The target is a cytochrome c domain-containing protein from Bacteroidota, possibly just one domain of it.

Target sequence: MKKKIGMFFGAAFALVTSIDTANAQVKVPENITALMNKYTCSACHRVDARLVGPAYTDVSKKKYTDAKIVELIYKPVPENWPGYPPMAPMTQVPKEDALVLAKYINSLDAKAKK

Starting minibinder: SEEERFYMRMFASLLRWFDRRMAKVREQIKTAGGGARRRLLDELRSLKERKRILEEEVEGYKAKQAALQ

In silico complex, binder last:
């Protein structure tokens, strides 16, 4: 099975993969992707790049507790993010799901410190 | 539905924010020079692309909701 990736010999996906041009690939757990799609978070957020709202890696750099991130999902404070549009309160997100997202966001800072 | 109305109002508000922000950046470009002007032009390009992506997301959301009717 020779893929274009085989030209670089990476085992499976060289992680790379694809095309290589923008090569970096952030691995997002599938349950997180599902939550982001379910509540439409991905329309405004990316994990590692600015879009409508800040990247989640930038949120993790604020060093909020998990509980604080959950609070901000329900009661956003736009003054924390000048230059971005205000985020609407996401009252439709159950607290359990908001906590899962908060823990994921905070895990990004730990990975960055690694 | 109430949830659909929430998201549509949110999207409309975000689109207006981009329009106002782009207008403000265009005004700032009128008096900027050098590196500040280049950074403002880059910001304007970024704002246009981010708004275009949001417009696509809004259309996808509307199509999804219409299919659920």
């Amino acid at each position: 099975m020779k893929k274009k990736i085989g030209m670089f010999f990476g085992a499976a996906f060289a992680l790379v993969t694809s095309i290589d041009t923008a090569n970096a690939q952030v691995k997002v757990p599938e349950n997180i992707t599902a939550l982001m799609n379910k509540y439409t978070c991905s329309a405004c957020h990316r994990v590692d790049a600015r879009l409508v709202g800040p990247a989640y890696t930038d949120v993790s750099k604020k060093k909020y507790t998990d509980a604080k991130i959950v609070e901000l999902i329900y009661k956003p404070v736009p003054e924390n993010w000048p230059g971005y549009p205000p985020m609407a309160p996401m009252t439709q997100v159950p607290k359990e799901d908001a906590l899962v997202l908060a823990k994921y966001i905070n895990s990004l800072d730990a990975k960055a410190k690694k | 539905s109430e949830e659909e109305r929430f998201y549509m109002r949110m999207f409309a508000s975000l689109l207006r924010w981009f329009d106002r922000r782009m207008a403000k950046v265009r005004e700032q470009i009128k008096t900027a020079g050098g590196g500040a002007r280049r950074r403002l032009l880059d910001e304007l390009r970024s704002l246009k692309e981010r708004k275009r992506i949001l417009e696509e997301e809004v259309e996808g959301y509307k199509a999804k909701q219409a299919a659920l009717q």

All structures here are computed models, and the binding outcomes are predictions drawn from them, not measurements.

Round 1 makes F6G and F11Y in the binder's first helix, where F6 rests on target A88 and F11 only grazes target T40 and A43. Compared with the starting design, our baseline, the pair is predicted to reduce affinity. The variant has no reliable placement on the target. Glycine removes a ring and tends to loosen helices, but the tyrosine could also be responsible.

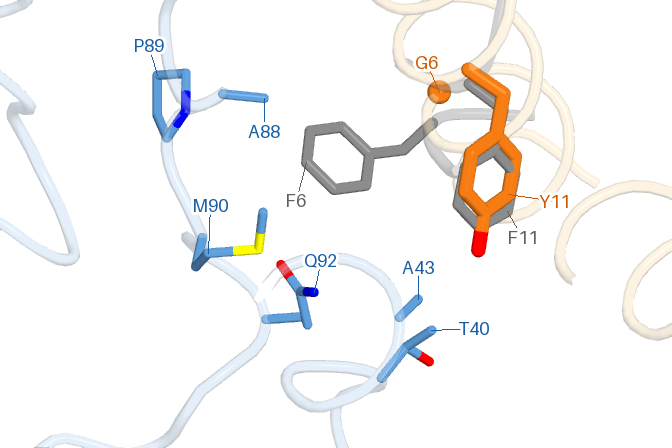
F6G and F11Y near target T40, A43 and A88, with old side chains gray, new ones orange and target residues blue. Only one of the repeated predictions is pictured each time, with dashes for its possible hydrogen bonds; the description keeps to bonds found in a majority of the models.

Round 2 combines F6L, F18W and R50D. Binder F6 touches target A88, and F18 target V52. Binder R50, on the second helix, lies against the target's own R50 and L51, hydrogen-bonding to the L51 backbone. These mutations yield a looser predicted binder, with no dependable pose. Aspartate would relieve the like-charge pairing, but is probably too short to replace arginine's contacts.

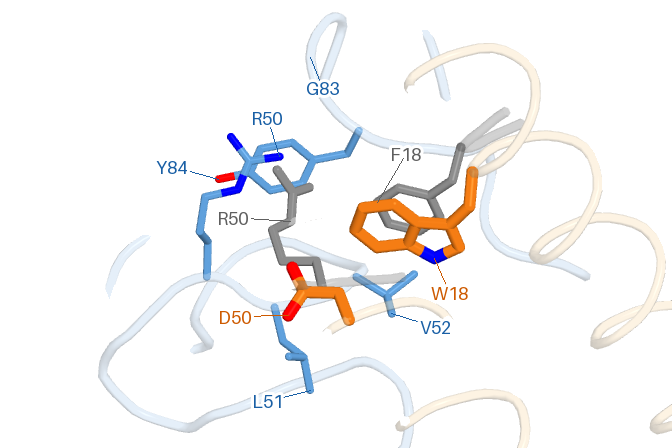
R50D and F18W beside target R50, L51 and V52.

Round 3 tries F6Y and E57D, at residues touching target A88 and A43, respectively. Put simply, the binder is expected to stick about as before, and the baseline stays. Binder Y6 trades the A88 contact for a hydrogen bond to the target's P89 backbone, D57 still meets A43, and binder K64 gains a bond to the target's N37 backbone. Gains and losses may cancel.

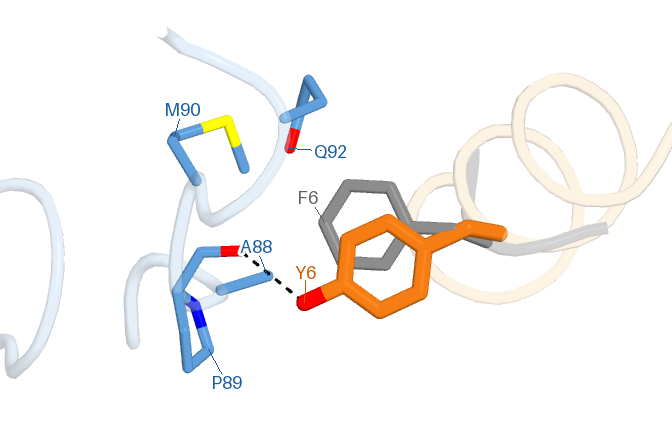
F6Y near target A88 and P89.

Round 4 pairs F11S with I53M. Binder F11 skims target T40 and A43, while I53 leans on target L51. Their computed effect is to weaken binding greatly, and the complex becomes uncertain. Even a peripheral ring may shelter the interface or support the binder's fold, though the more flexible methionine is also a suspect.

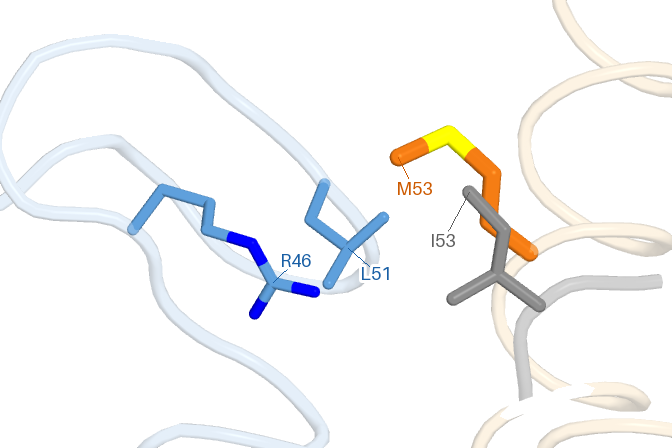
I53M near target R46 and L51.

Round 5 introduces W17H and L54M. Binder W17 lies across the target loop at G83, Y84 and P85, and L54 contacts target V52. Against the baseline, the pair is predicted to reduce affinity. No convincing pose emerges; histidine, smaller and more polar, plausibly covers that loop less well.

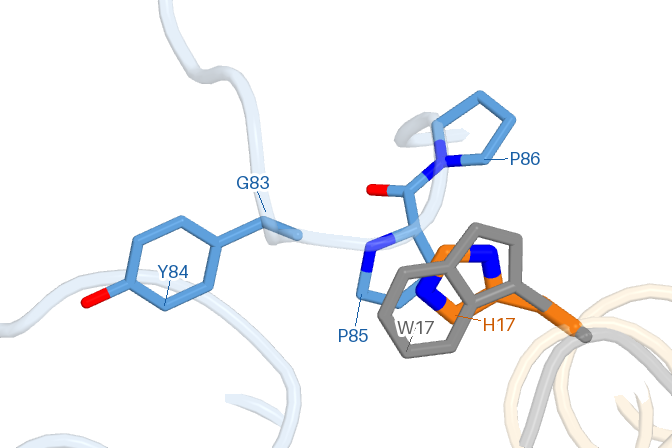
W17H, overlaid on the earlier pose, by target G83, Y84 and P85.

Round 6 makes L14Y, L54F and E57K. Binder L14 touches target V52 and P85, L54 touches V52, and E57 touches A43. Together they yield a far tighter predicted binder, which becomes the baseline. Y14 keeps leucine's contacts, adds target C44 and hydrogen-bonds to the P86 backbone. F54 now spans A43 and V52, K57 spans A43 and L51, and binder Y61 settles against target T40. The longer side chains appear to fill space left open before, although I cannot divide the credit.

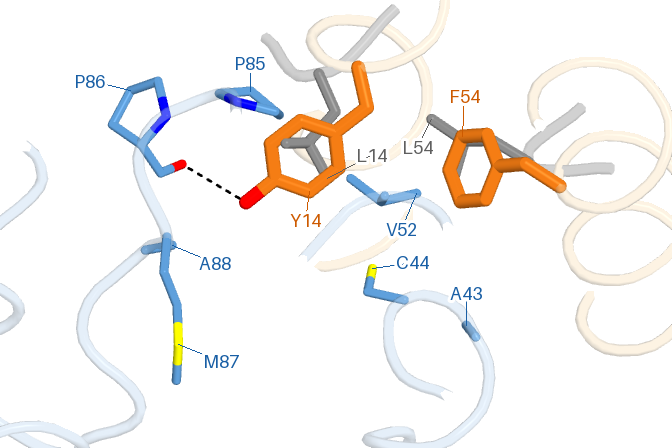
L14Y and L54F among target A43, C44, V52, P85 and P86.

Round 7 tries F11E, S46P and R50N. Binder F11 now rests on target T40 and A43, S46 hydrogen-bonds to target R50, and binder R50 holds target R50 and L51. The binder is expected to stick much less tightly, and its placement is unresolved. Proline within a helix, a charge replacing a ring, and a shortened residue 50 could each contribute.

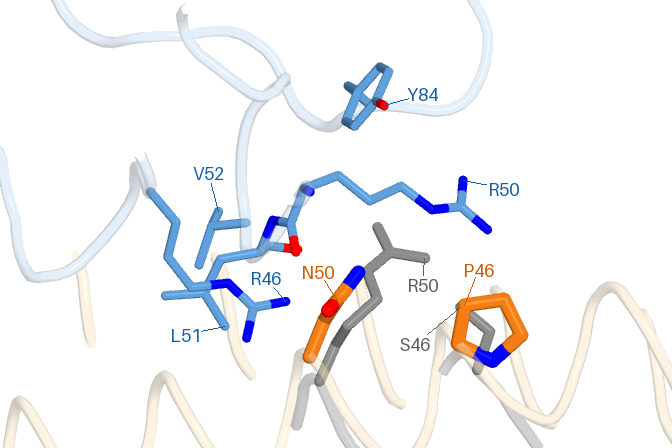
R50N and S46P, overlaid on the earlier pose, near target R50 and L51.

Round 8 brings F6E, Y14F and Y61T. Binder F6 covers target A88, Y14 bonds to the P86 backbone amid C44, V52 and P85, and Y61 meets T40. What these do to modelled binding is weaken it sharply. F14 keeps the packing but lacks the hydroxyl for the hydrogen bond, while E6 and T61 lose steady hold of the target. All of these losses may matter.

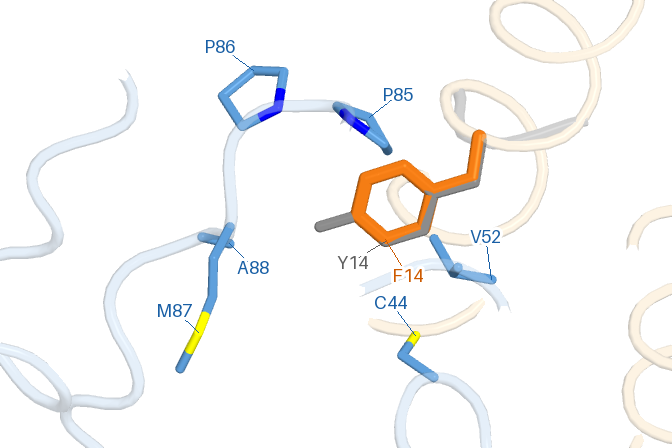
Y14F near target C44, V52, P85 and P86.

Round 9 combines Y7R, F18W and R50K. Binder Y7 rests on target T40 and hydrogen-bonds to Q92 and the Y39 backbone; F18 touches target V52, and binder R50 grips target R50 and L51. The set is predicted to reduce affinity greatly, leaving no trustworthy pose. Arginine may not reproduce tyrosine's fit, tryptophan may crowd V52, and lysine keeps the charge without arginine's flat bonding group.

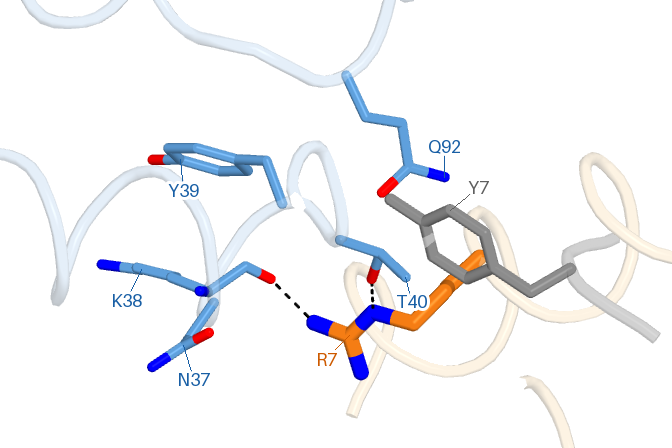
Y7R near target Y39, T40 and Q92.

Round 10 makes R9G, K24E and Q65M, at binder positions with no lasting target contact. They yield a tighter predicted binder and are carried forward. The new residues also stay clear of the target, so contacts do not explain the gain.

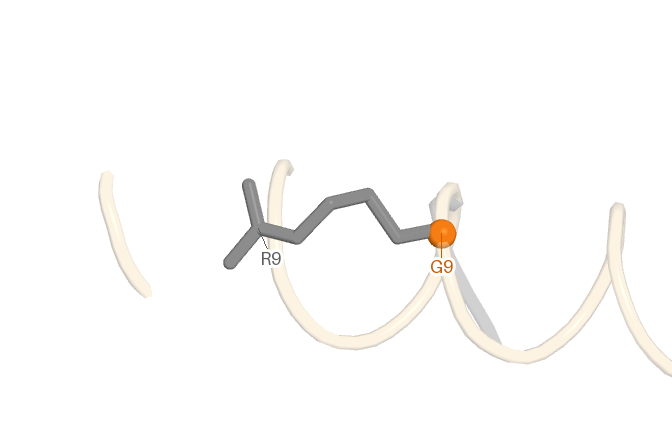
R9G, with no target residue close enough to draw.

Round 11 applies Y14L, F54L and K57E, reversing round 6. Binder Y14 engages target C44, V52, P85 and P86, F54 covers A43 and V52, and K57 covers A43 and L51. Put simply, the binder should stick far less tightly in the model. L14 loses C44 and the P86 bond, L54 loses A43, and E57 loses L51. E57 forms a salt bridge with target R46 and binder Y7 gains packing against target Y39, but these apparently cannot compensate.

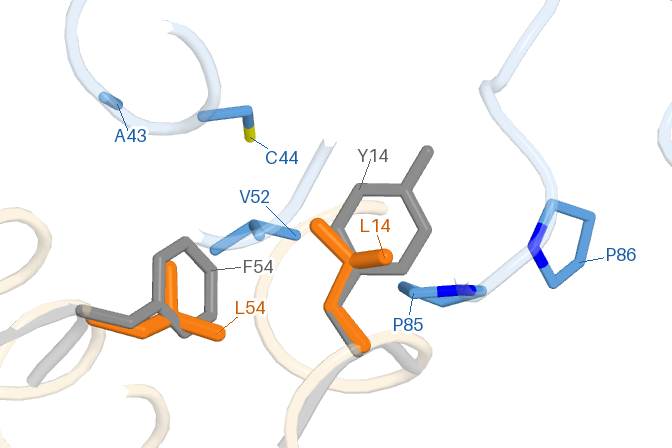
Y14L and F54L near target A43, C44, V52 and P86, with the old binder overlaid on the new pose.

Round 12 makes E2A and E4M near the binder's N-terminus, where neither glutamate holds the target. Their computed effect is to strengthen binding, and this becomes the baseline. Neither replacement makes steady contact, so any benefit from shedding negative charge is presumably indirect.

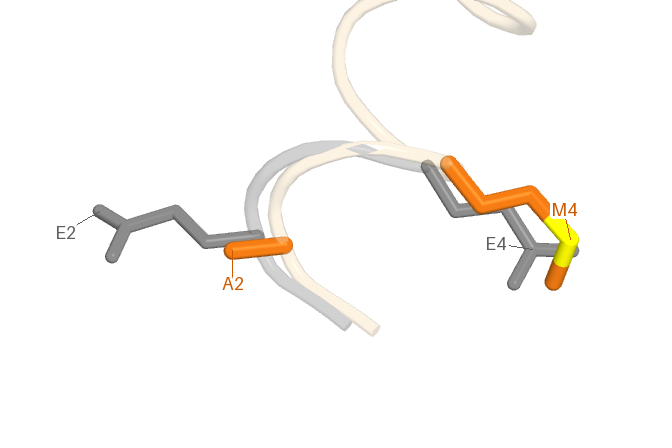
E2A and E4M, with no target residue close enough to draw.

Round 13 tries R50Y and I53F. Both original binder residues lie on target L51, with the arginine also bonding to its backbone and meeting target R50. Relative to the baseline, the pair is predicted to reduce affinity greatly. The pose is in doubt, perhaps because rigid rings crowd L51 or the backbone bond is forfeited.

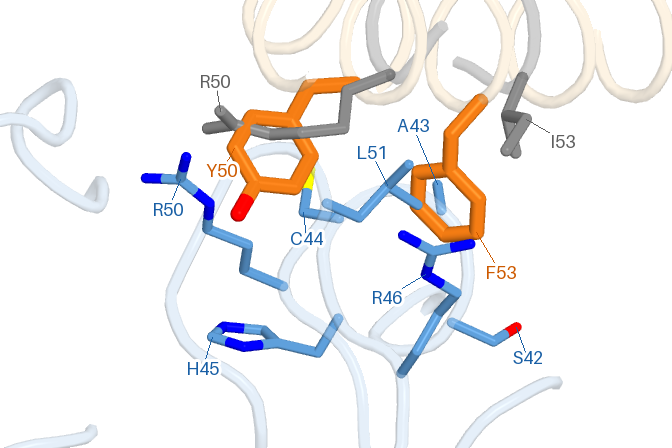
R50Y and I53F, overlaid on the earlier pose, near target R46, R50 and L51.

Round 14 introduces Y14W, W17V and I53W. Binder Y14 sits between target V52 and P85, bonded to P86; W17 covers G83 through P85, and I53 touches L51. The result is a far looser predicted binder without a settled pose. Tryptophan lacks tyrosine's hydroxyl and may be too bulky at 14 and 53, while valine probably leaves the loop exposed.

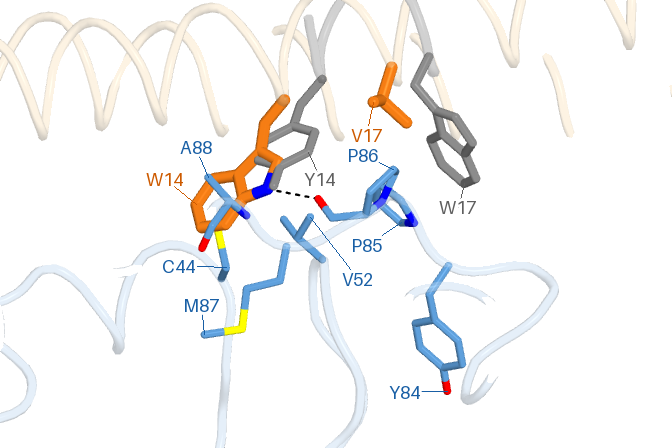
Y14W and W17V near target V52, Y84, P85 and P86.

Round 15 combines W17R, F54L and K64E. Binder W17 covers the target's G83–P85 loop, F54 spans target A43 and V52, and K64 bonds to the target's N37 backbone. The binder is expected to stick much less tightly, and cannot be placed with confidence. Aromatic surface is lost, and glutamate cannot donate lysine's hydrogen bond, either of which could hurt.

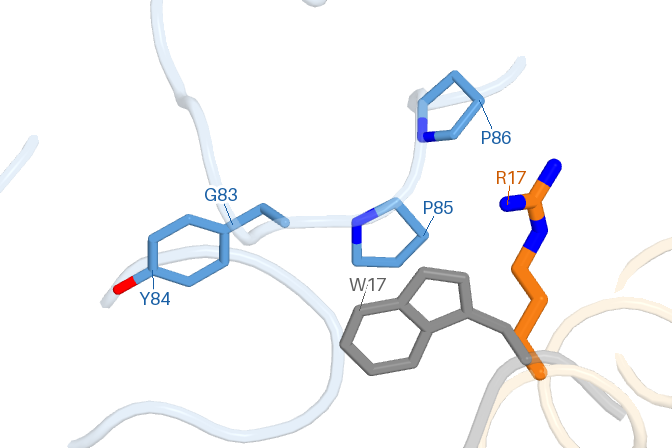
W17R beside target G83, Y84 and P85.

Round 16 pairs W17L with K57M, changing the binder residues over the target's G83–P85 loop and its A43 and L51. What this does to predicted binding is weaken it greatly, with no clear docking arrangement. Both replacements are nonpolar, so hydrophobicity alone seems insufficient; tryptophan's broad face or lysine's charge may be needed.

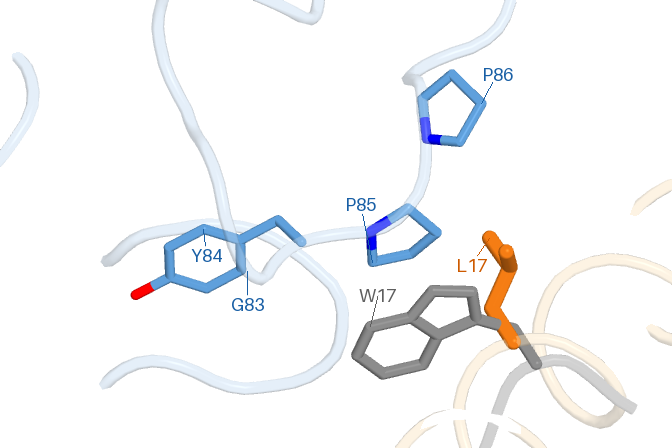
W17L, overlaid on the earlier pose, by target G83, Y84 and P85.

Round 17 makes Y7M, W17M and K64E. Binder Y7 engages target Y39, T40 and Q92, W17 lies on G83 through P85, and K64 bonds to N37. These are predicted to reduce affinity severely, and the modelled complex is unreliable. Methionine probably replaces neither tyrosine's hydrogen bonding nor tryptophan's flat surface.

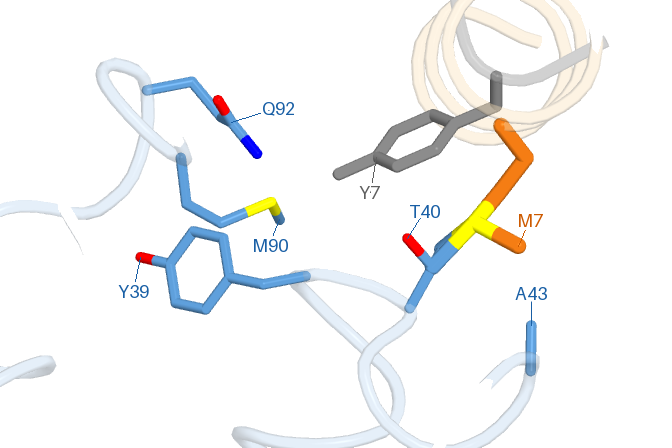
Y7M near target Y39, T40 and Q92.

Round 18 tries Y14N and F54L. Binder Y14 contacts target C44, V52, P85 and P86, and F54 contacts A43 and V52. The pair yields a far looser predicted binder. N14 retains only V52 and P85, L54 only V52, and binder Y61 slips off target T40. Asparagine can donate hydrogen bonds but seems too short to reach P86.

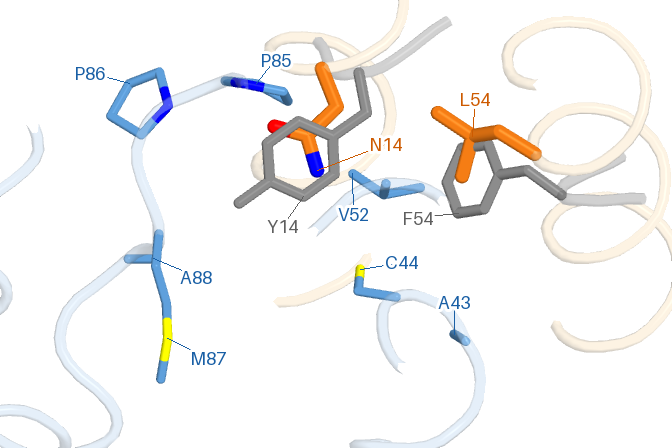
Y14N and F54L near target A43, C44, V52 and P86.

The best design is the round 12 baseline, carrying E2A, E4M, R9G, L14Y, K24E, L54F, E57K and Q65M. It is predicted to bind far better than the start, with a confidently modelled interface.

Final sequence: SAEMRFYMGMFASYLRWFDRRMAEVREQIKTAGGGARRRLLDELRSLKERKRIFEEKVEGYKAKMAALQ

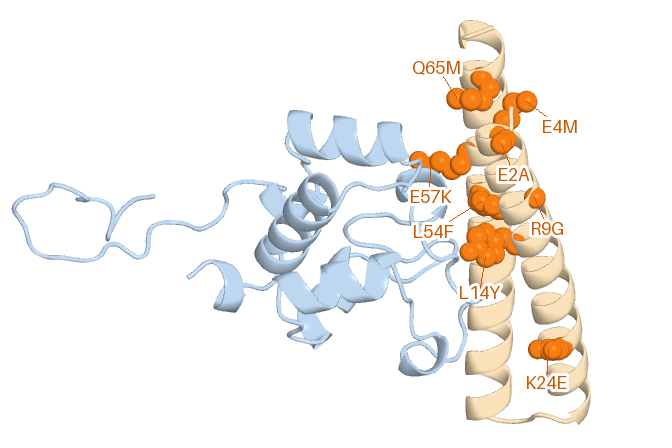
The final complex, with the target pale blue, the binder pale orange and side chains differing from the start as orange spheres.

The predictions favor aromatic side chains over the target's nonpolar patches, backed by hydrogen bonds to its backbone. Because mutations always come in groups, each positional preference is an inference. At the center, the binder does best with Y14, whose ring covers target C44, V52 and P85 while its hydroxyl reaches P86, together with F54 over A43 and V52 and K57 over A43 and L51. Binder W17 suits the target's G83–P85 loop, and every variant replacing it fares worse. Binder F11 and F18 add cover at target A43 and V52.

Around this center, the models favor binder Y7 at target Y39, T40 and Q92, a phenylalanine or tyrosine at 6, Y61 on target T40, and K64 donating to the N37 backbone. Binder R50 and I53 suit target L51, with binder E43 and S46 engaging target R50 and perhaps offsetting the neighboring positive charges. The predictions argue against shrinking or charging the aromatic positions, adding bulk at 18 or 53, putting proline in the second helix, or replacing binder R50 merely because it faces another arginine.